An arginine, long and positively charged, stands out among the leucines and serines on one helical face of small ribosomal subunit protein bS20 from Bacillota. That face is the target for a nanobody. All structures and binding outcomes here are predicted, and none is measured.

Target sequence: MAKSKTPAKRARRAEANRLRNKAYKSKLKTAIKNYENAIIAEDLDTASNKLLQVTSLLDRSITKGILHKNNVARKKSALSKKLNSISQ

Starting nanobody: EVQLLESGGGEVQPGGSLRLSCAASGFTVGDNDMHWYRQAPGKQREWVSTIMSNGFELYASSVKGRFTISRDNAKNTLYLQMSSLRAEDTAVYYCAKRSPDSDDPEPAFYWGQGTLVTVKP

Co-folded model of the target and the binder:
């Protein structure tokens, strides 16, 4: 078996993961902004489509180890409430 | 090994009701956002309804007030109760779950084979 877990290799792996997580969080922020713009426009169909995109990114963040499931659940609840507030 | 099997489609008169079912395997329905889509002849597949893992229900404006999404976690089954059906609701209805393998904002879905709903003129 290769020595894949030396201290230097672990440090490089940790930095790569940090950068990947930062990029993913930026993608998530952009998706949320696009959703919130649709909310501001009161465009229910676009907002629903964008919410589906945001929730997909949120759910995948759990399996990637980027966000904890409890954080994702709270974010999904908050985002869905915004849509509910304009869809009366 | 994710499988989605829709059933309950058929022919109904305008104003009628149908209940669609989607038997799922390979994952837990209650832990996932679950979706219904539909595709009318010659048209693109369009979103109908979603039940989020937290139980929040979303509906396209064209079906809100007439359709109800629900799930039975013990049977691992998703439902769409359709009422006040109209000719424009005629379509093949699909149960869907997002694929975990895509990083795109518009990820791939696992789809069932579909169940045909025909609302007679």
């Amino acid at each position: 078996m290769a020595k894949s877990k030396t201290p230097a290799k672990r440090a490089r792996r940790a930095e790569a993961n940090r950068l990947r997580n930062k990029a993913y969080k930026s993608k998530l922020k952009t998706a949320i902004k696009n959703y919130e713009n649709a909310i501001i426009a009161e465009d229910l169909d676009t907002a629903s489509n964008k919410l589906l995109q945001v929730t997909s990114l949120l759910d995948r963040s759990i399996t990637k180890g980027i966000l904890h499931k409890n954080n994702v659940a709270r974010k999904k609840s908050a985002l869905s409430k915004k849509l509910n507030s304009i869809s009366q | 090994e994710v499988q989605l099997l829709e059933s309950g489609g058929g022919e109904v008169q305008p104003g009628g009701s149908l209940r669609l079912s989607c038997a799922a395997s390979g994952f837990t329905v209650g832990d996932n956002d679950m979706h219904w889509y539909r595709q009318a002849p010659g048209k693109q597949r369009e979103w109908v309804s979603t039940i989020m893992s937290n139980g929040f229900e979303l509906y396209a404006s064209s079906v809100k007030g007439r359709f109800t999404i629900s799930r039975d976690n013990a049977k691992n089954t998703l439902y769409l109760q359709m009422s006040s059906l109209r000719a424009e609701d005629t379509a093949v209805y699909y149960c869907a779950k997002r694929s975990p393998d895509s990083d795109d904002p518009e990820p791939a879905f696992y789809w069932g084979q579909g169940t045909l709903v025909t609302v007679k003129p």

Numbering runs sequentially along each chain, not by an antibody scheme. Every replacement is made in the binder, on the best version so far, called the working design.

Problem: Phe56 in CDR2 rests against target Ser80 and Asn84, while Pro105 in CDR3 has no lasting contact. What do F56N and P105E do?

Solution: Computed binding goes down sharply, and the nanobody cannot be placed reliably. Losing the aromatic ring is a plausible cause, though the two replacements are not separated.

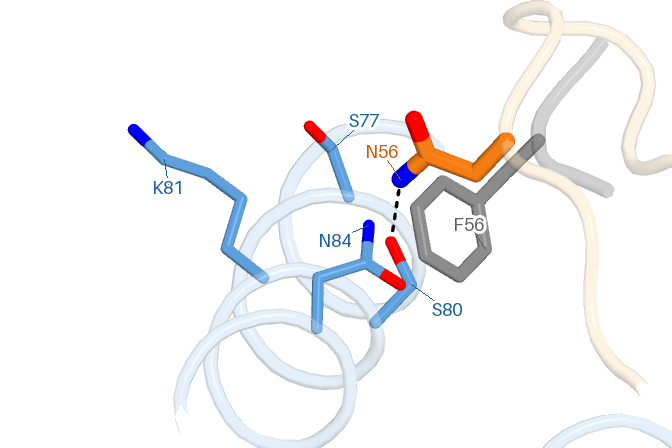
F56N is shown with the old side chain gray, the new one orange, and target Ser77, Ser80, Lys81 and Asn84 blue. These views use one predicted model apiece and draw its polar contacts as dashes; the text follows the consensus of the predictions, so the two can differ.

Problem: Met52 in CDR2 lies against target Lys76, and Pro107 in CDR3 grazes target Ser56. How do M52F and P107I fare?

Solution: Predicted binding is about the same, so the working design stays. Phe52 meets target Leu51 and Thr55, Ile107 has no steady partner, and binder Asp103 loses its salt bridge to target Lys64. Gains and losses may cancel.

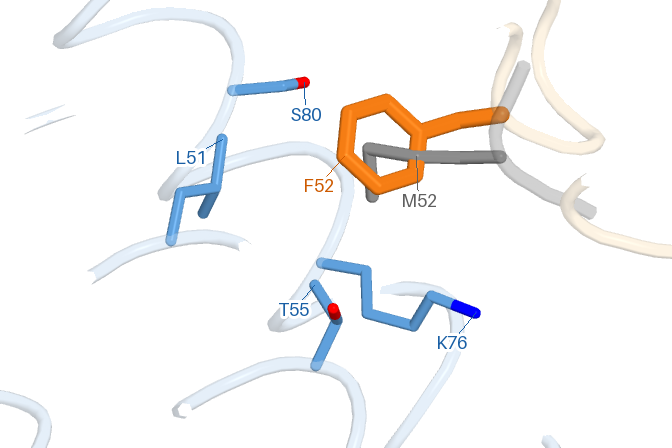
M52F is shown with target Leu51, Thr55, Lys76 and Ser80.

Problem: Phe56 covers target Ser80 and Asn84, and Asp103 in CDR3 pairs with target Lys64. What follows from F56P and D103N?

Solution: The calculation strongly disfavors this design and finds no dependable pose. Proline removes the ring and constrains the backbone, while asparagine removes a charge; either could contribute.

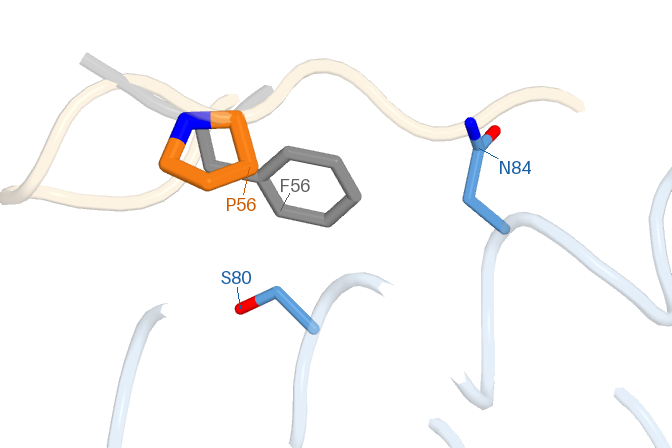
F56P is shown beside target Ser80 and Asn84.

Problem: What if F56S alone replaces the ring lying on target Ser80 and Asn84?

Solution: This is expected to hurt badly, and again no reliable pose emerges. The loss now traces to position 56 itself, probably because a small polar side chain cannot cover the helix as phenylalanine does.

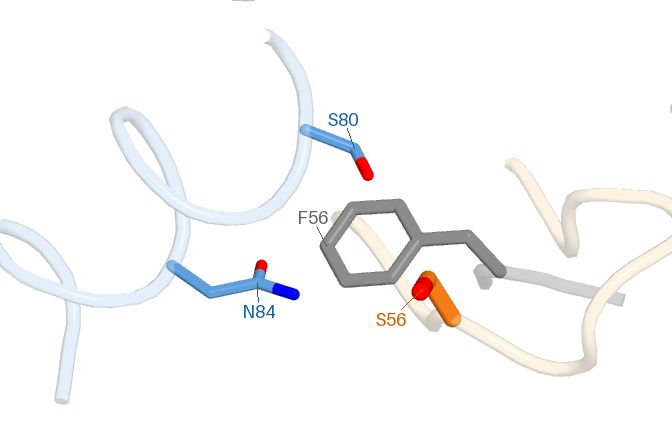
F56S appears with target Ser80 and Asn84.

Problem: Arg98 in CDR3 leans on target Ser56. What does R98N do?

Solution: Computed binding goes up greatly, and R98N enters the working design. Asn98 only brushes Ser56, but binder Glu106 gains a hydrogen bond to target Gln53, and binder Pro107 settles against that same residue. A shorter, neutral side chain may let the loop sit better near the positive target Arg60.

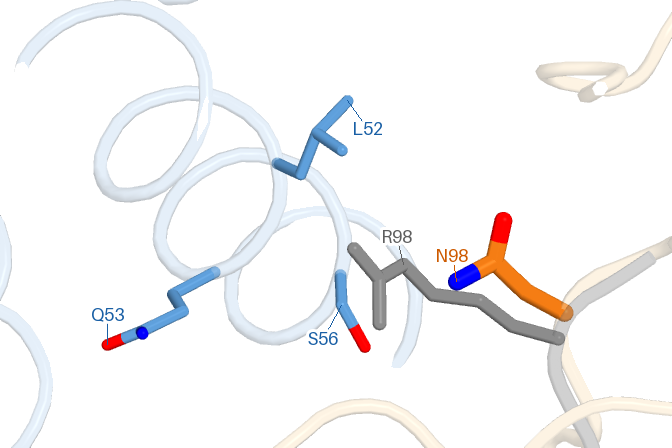
R98N is shown with target Leu52, Gln53 and Ser56.

Problem: Pro107 now sits against target Gln53 and Ser56. How does P107N compare?

Solution: The prediction hardly moves, and the replacement is not kept. Asn107 has no steady contact, and hydrogen bonds to target Asp45 and Arg60 are lost. New CDR2 contacts with target Leu51 and Ser80 may compensate.

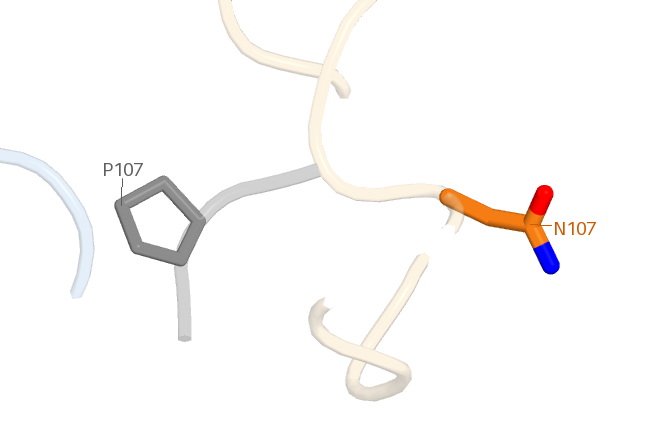
P107N is shown with the old binder laid onto the new pose and no target residue near enough to draw.

Problem: Leu58 in CDR2 touches target Leu51 and Leu83, and Ser99 in CDR3 skims target Arg60. What comes of L58M with S99N?

Solution: The calculation favors the pair, and both join the working design. Met58 keeps both leucines and adds target Ser48, while Asn99 still only skims Arg60. Binder Asn98 and Pro100 gain contacts with target Asp59, although hydrogen bonds to target Gln53, Thr55 and Lys76 disappear. Methionine's flexible reach may suit this patch, but neither replacement is tested alone.

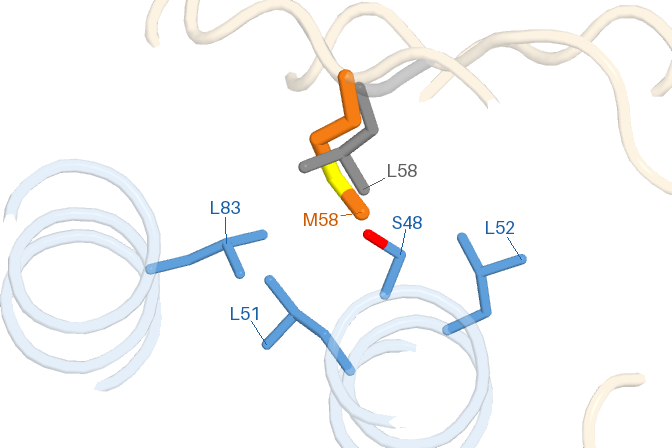
L58M is shown among target Ser48, Leu51, Leu52 and Leu83.

Problem: Asn54 in CDR2 lightly touches target Lys76, Ser77 and Ser80, and Asn98 hydrogen-bonds to target Asp59. What about N54S and N98G?

Solution: Computed binding goes down. Neither new residue holds a steady contact. Losing the bond to Asp59 may matter, as may the extra freedom glycine gives the loop, though N54S could share the blame.

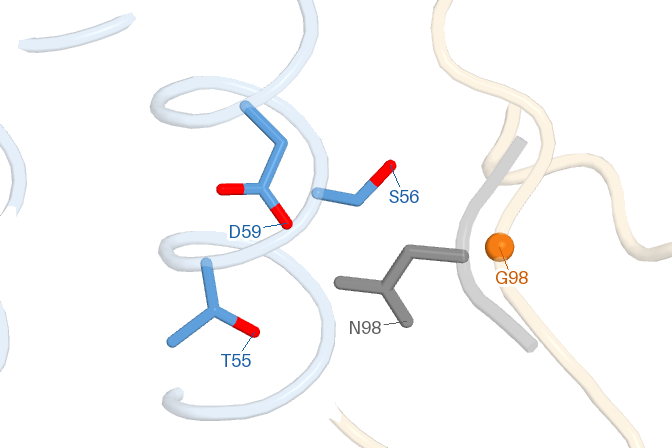
N98G appears with target Thr55, Ser56 and Asp59.

Problem: In CDR3, the Ser102 backbone hydrogen-bonds to target Arg60, which Asp103 just grazes. How do S102F and D103E fare?

Solution: Together they are expected to hurt. Phe102 keeps the backbone bond and Glu103 forms a salt bridge with target Lys64, so the contacts do not explain the decline.

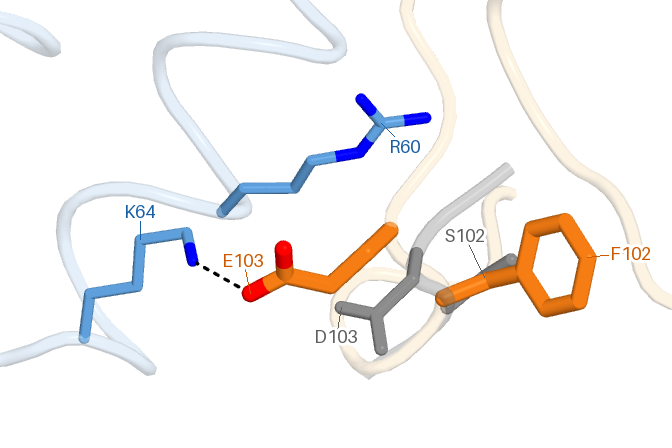
D103E and S102F are shown with target Arg60 and Lys64.

Problem: Met58 spans target Ser48, Leu51 and Leu83. What happens with M58I?

Solution: The calculation disfavors it. Ile58 retains the leucines but misses Ser48, and binder Ser102 loses its backbone bond to target Arg60. A shorter, branched side chain seems to fill this spot less well.

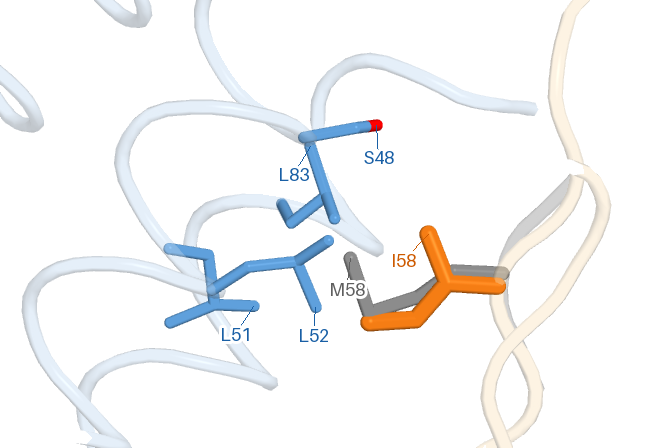
M58I is shown among target Ser48, Leu51, Leu52 and Leu83.

Problem: In CDR3, Asp104 bonds to target Arg60 through its backbone, and Phe109 has no regular partner. What do D104S and F109Y change?

Solution: Computed binding stays roughly level, and neither is carried forward. Ser104 makes the same backbone bond, which apparently needs no acidic side chain, and Tyr109 merely brushes target Leu52.

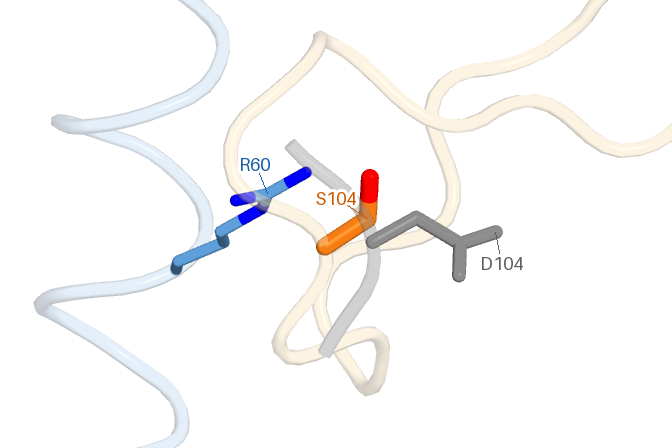
D104S appears beside target Arg60.

Problem: Ala108 in CDR3 makes glancing contact with target Ser56 and Arg60. What is the effect of A108P?

Solution: Computed binding goes down. Pro108 keeps those light contacts, but neighbouring Pro107 comes off target Gln53. A second consecutive proline may stiffen the loop in a less suitable shape.

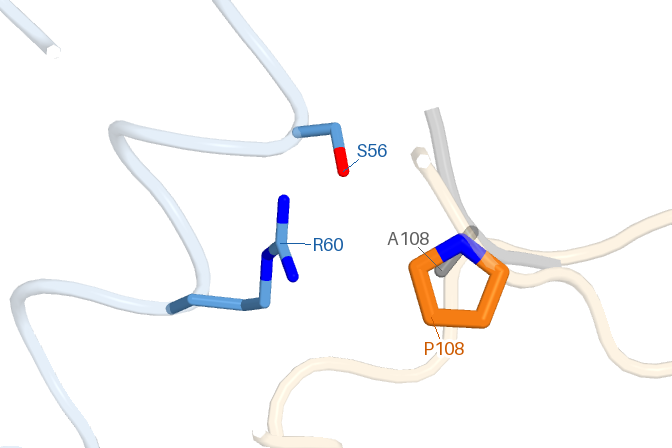
A108P is shown with target Ser56 and Arg60.

Problem: Thr50 in CDR2 rests on target Leu52, and Asp101 in CDR3 just reaches target Thr63. How does a design with T50V and D101Y compare?

Solution: It is disfavored by the calculation. Val50 still meets Leu52 and Tyr101 lies against Thr63, but binder Trp47, Met52 and Ser61 lose contacts with target Ser48, Ser80 and Asp45, respectively. Those losses may outweigh the added packing.

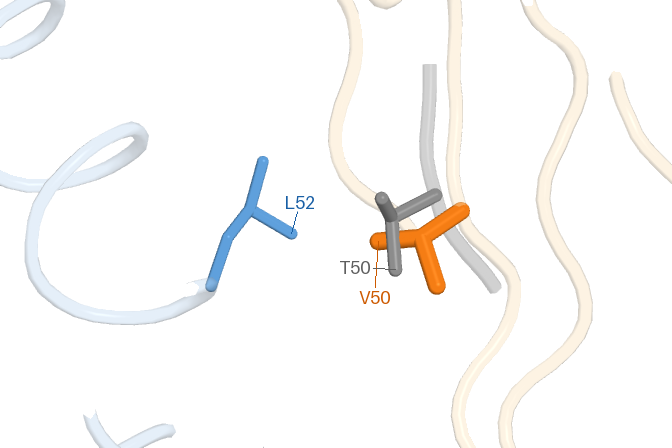
T50V appears next to target Leu52.

Problem: Asn98 hydrogen-bonds to target Asp59, and the Asp104 backbone to target Arg60. What results from N98K and D104Y?

Solution: Computed binding drops steeply. Lys98 reaches target Ser56 and the backbone of target Leu52 instead of pairing with Asp59. Tyr104 has no steady contact, and binder Pro100 and Pro107 leave target Asp59 and Gln53. As with arginine, a long positive residue at 98 may unsettle the loop, though the tyrosine could also contribute.

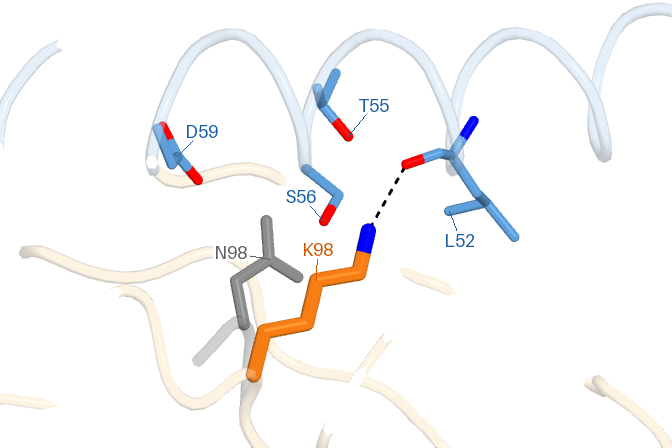
N98K is shown with target Leu52, Thr55, Ser56 and Asp59.

Problem: Phe56 lies across target Ser80, Leu83 and Asn84, while Ala108 grazes target Ser56 and Arg60. What do F56T and A108G do?

Solution: They are expected to hurt severely. Thr56 holds only Ser80, and Gly108 only skims Arg60. The lost ring is the likelier cause, given the result of F56S alone.

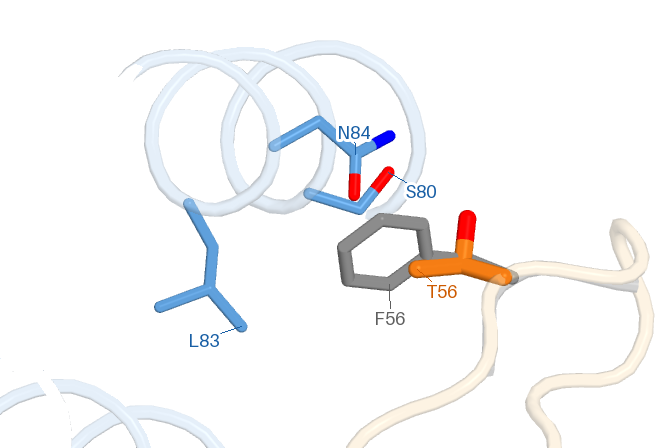
F56T appears with target Ser80, Leu83 and Asn84.

Problem: Met58 contacts target Ser48, Leu51 and Leu83, and Ala108 lightly meets target Ser56 and Arg60. How do M58T and A108Q fare?

Solution: The calculation disfavors them heavily. Thr58 reaches only Leu83, Gln108 brushes Arg60, and binder Asn98 loses its bond to target Asp59. Threonine is probably too short and polar for the leucine patch, although its effect is not isolated.

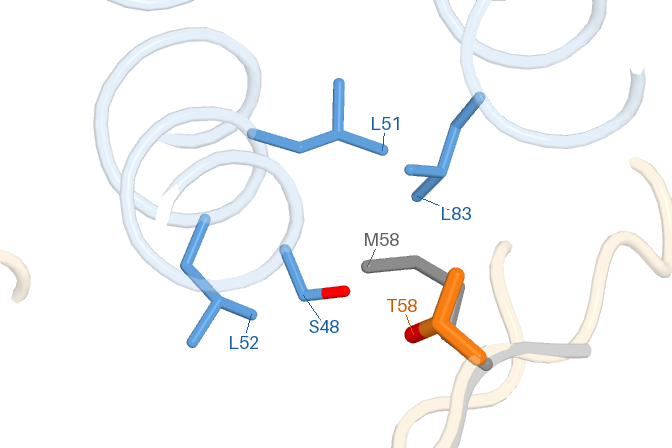
M58T is shown among target Ser48, Leu51, Leu52 and Leu83.

The best design overall carries L58M, R98N and S99N. Its predicted binding is far better than that of the start, and its interface is modelled with confidence.

Final nanobody: EVQLLESGGGEVQPGGSLRLSCAASGFTVGDNDMHWYRQAPGKQREWVSTIMSNGFEMYASSVKGRFTISRDNAKNTLYLQMSSLRAEDTAVYYCAKNNPDSDDPEPAFYWGQGTLVTVKP

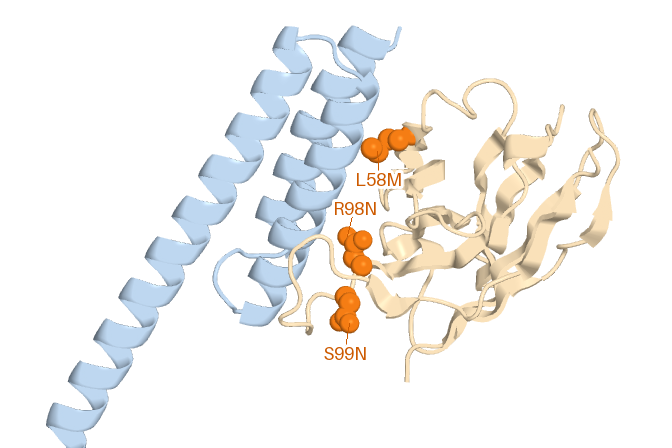
The final complex is shown with the target pale blue, the binder pale orange, and side chains that differ from the start as orange spheres.

Against this target, the predictions favor broad nonpolar coverage from CDR2: an aromatic Phe56 over target Ser80, Leu83 and Asn84, and a long, flexible Met58 across target Ser48, Leu51 and Leu83. Alongside them, binder Trp47 and Thr50 cover target Leu52, binder Asp33 pairs with target Lys76, and binder Ser61 bonds to target Asp45.

In CDR3, they favor a short, neutral hydrogen-bonding residue at 98, with asparagine facing target Asp59. The loop holds target Arg60 through the backbones of residues 102 and 104 and a salt bridge from Glu106, and it tolerates serine at 104 or asparagine at 107.

The predictions disfavor small residues at 56 and isoleucine or threonine at 58. Designs with glycine or a long positive side chain at 98, or proline at 108, also fall behind. An extra salt bridge or aromatic contact in CDR3 is no guarantee that computed binding goes up.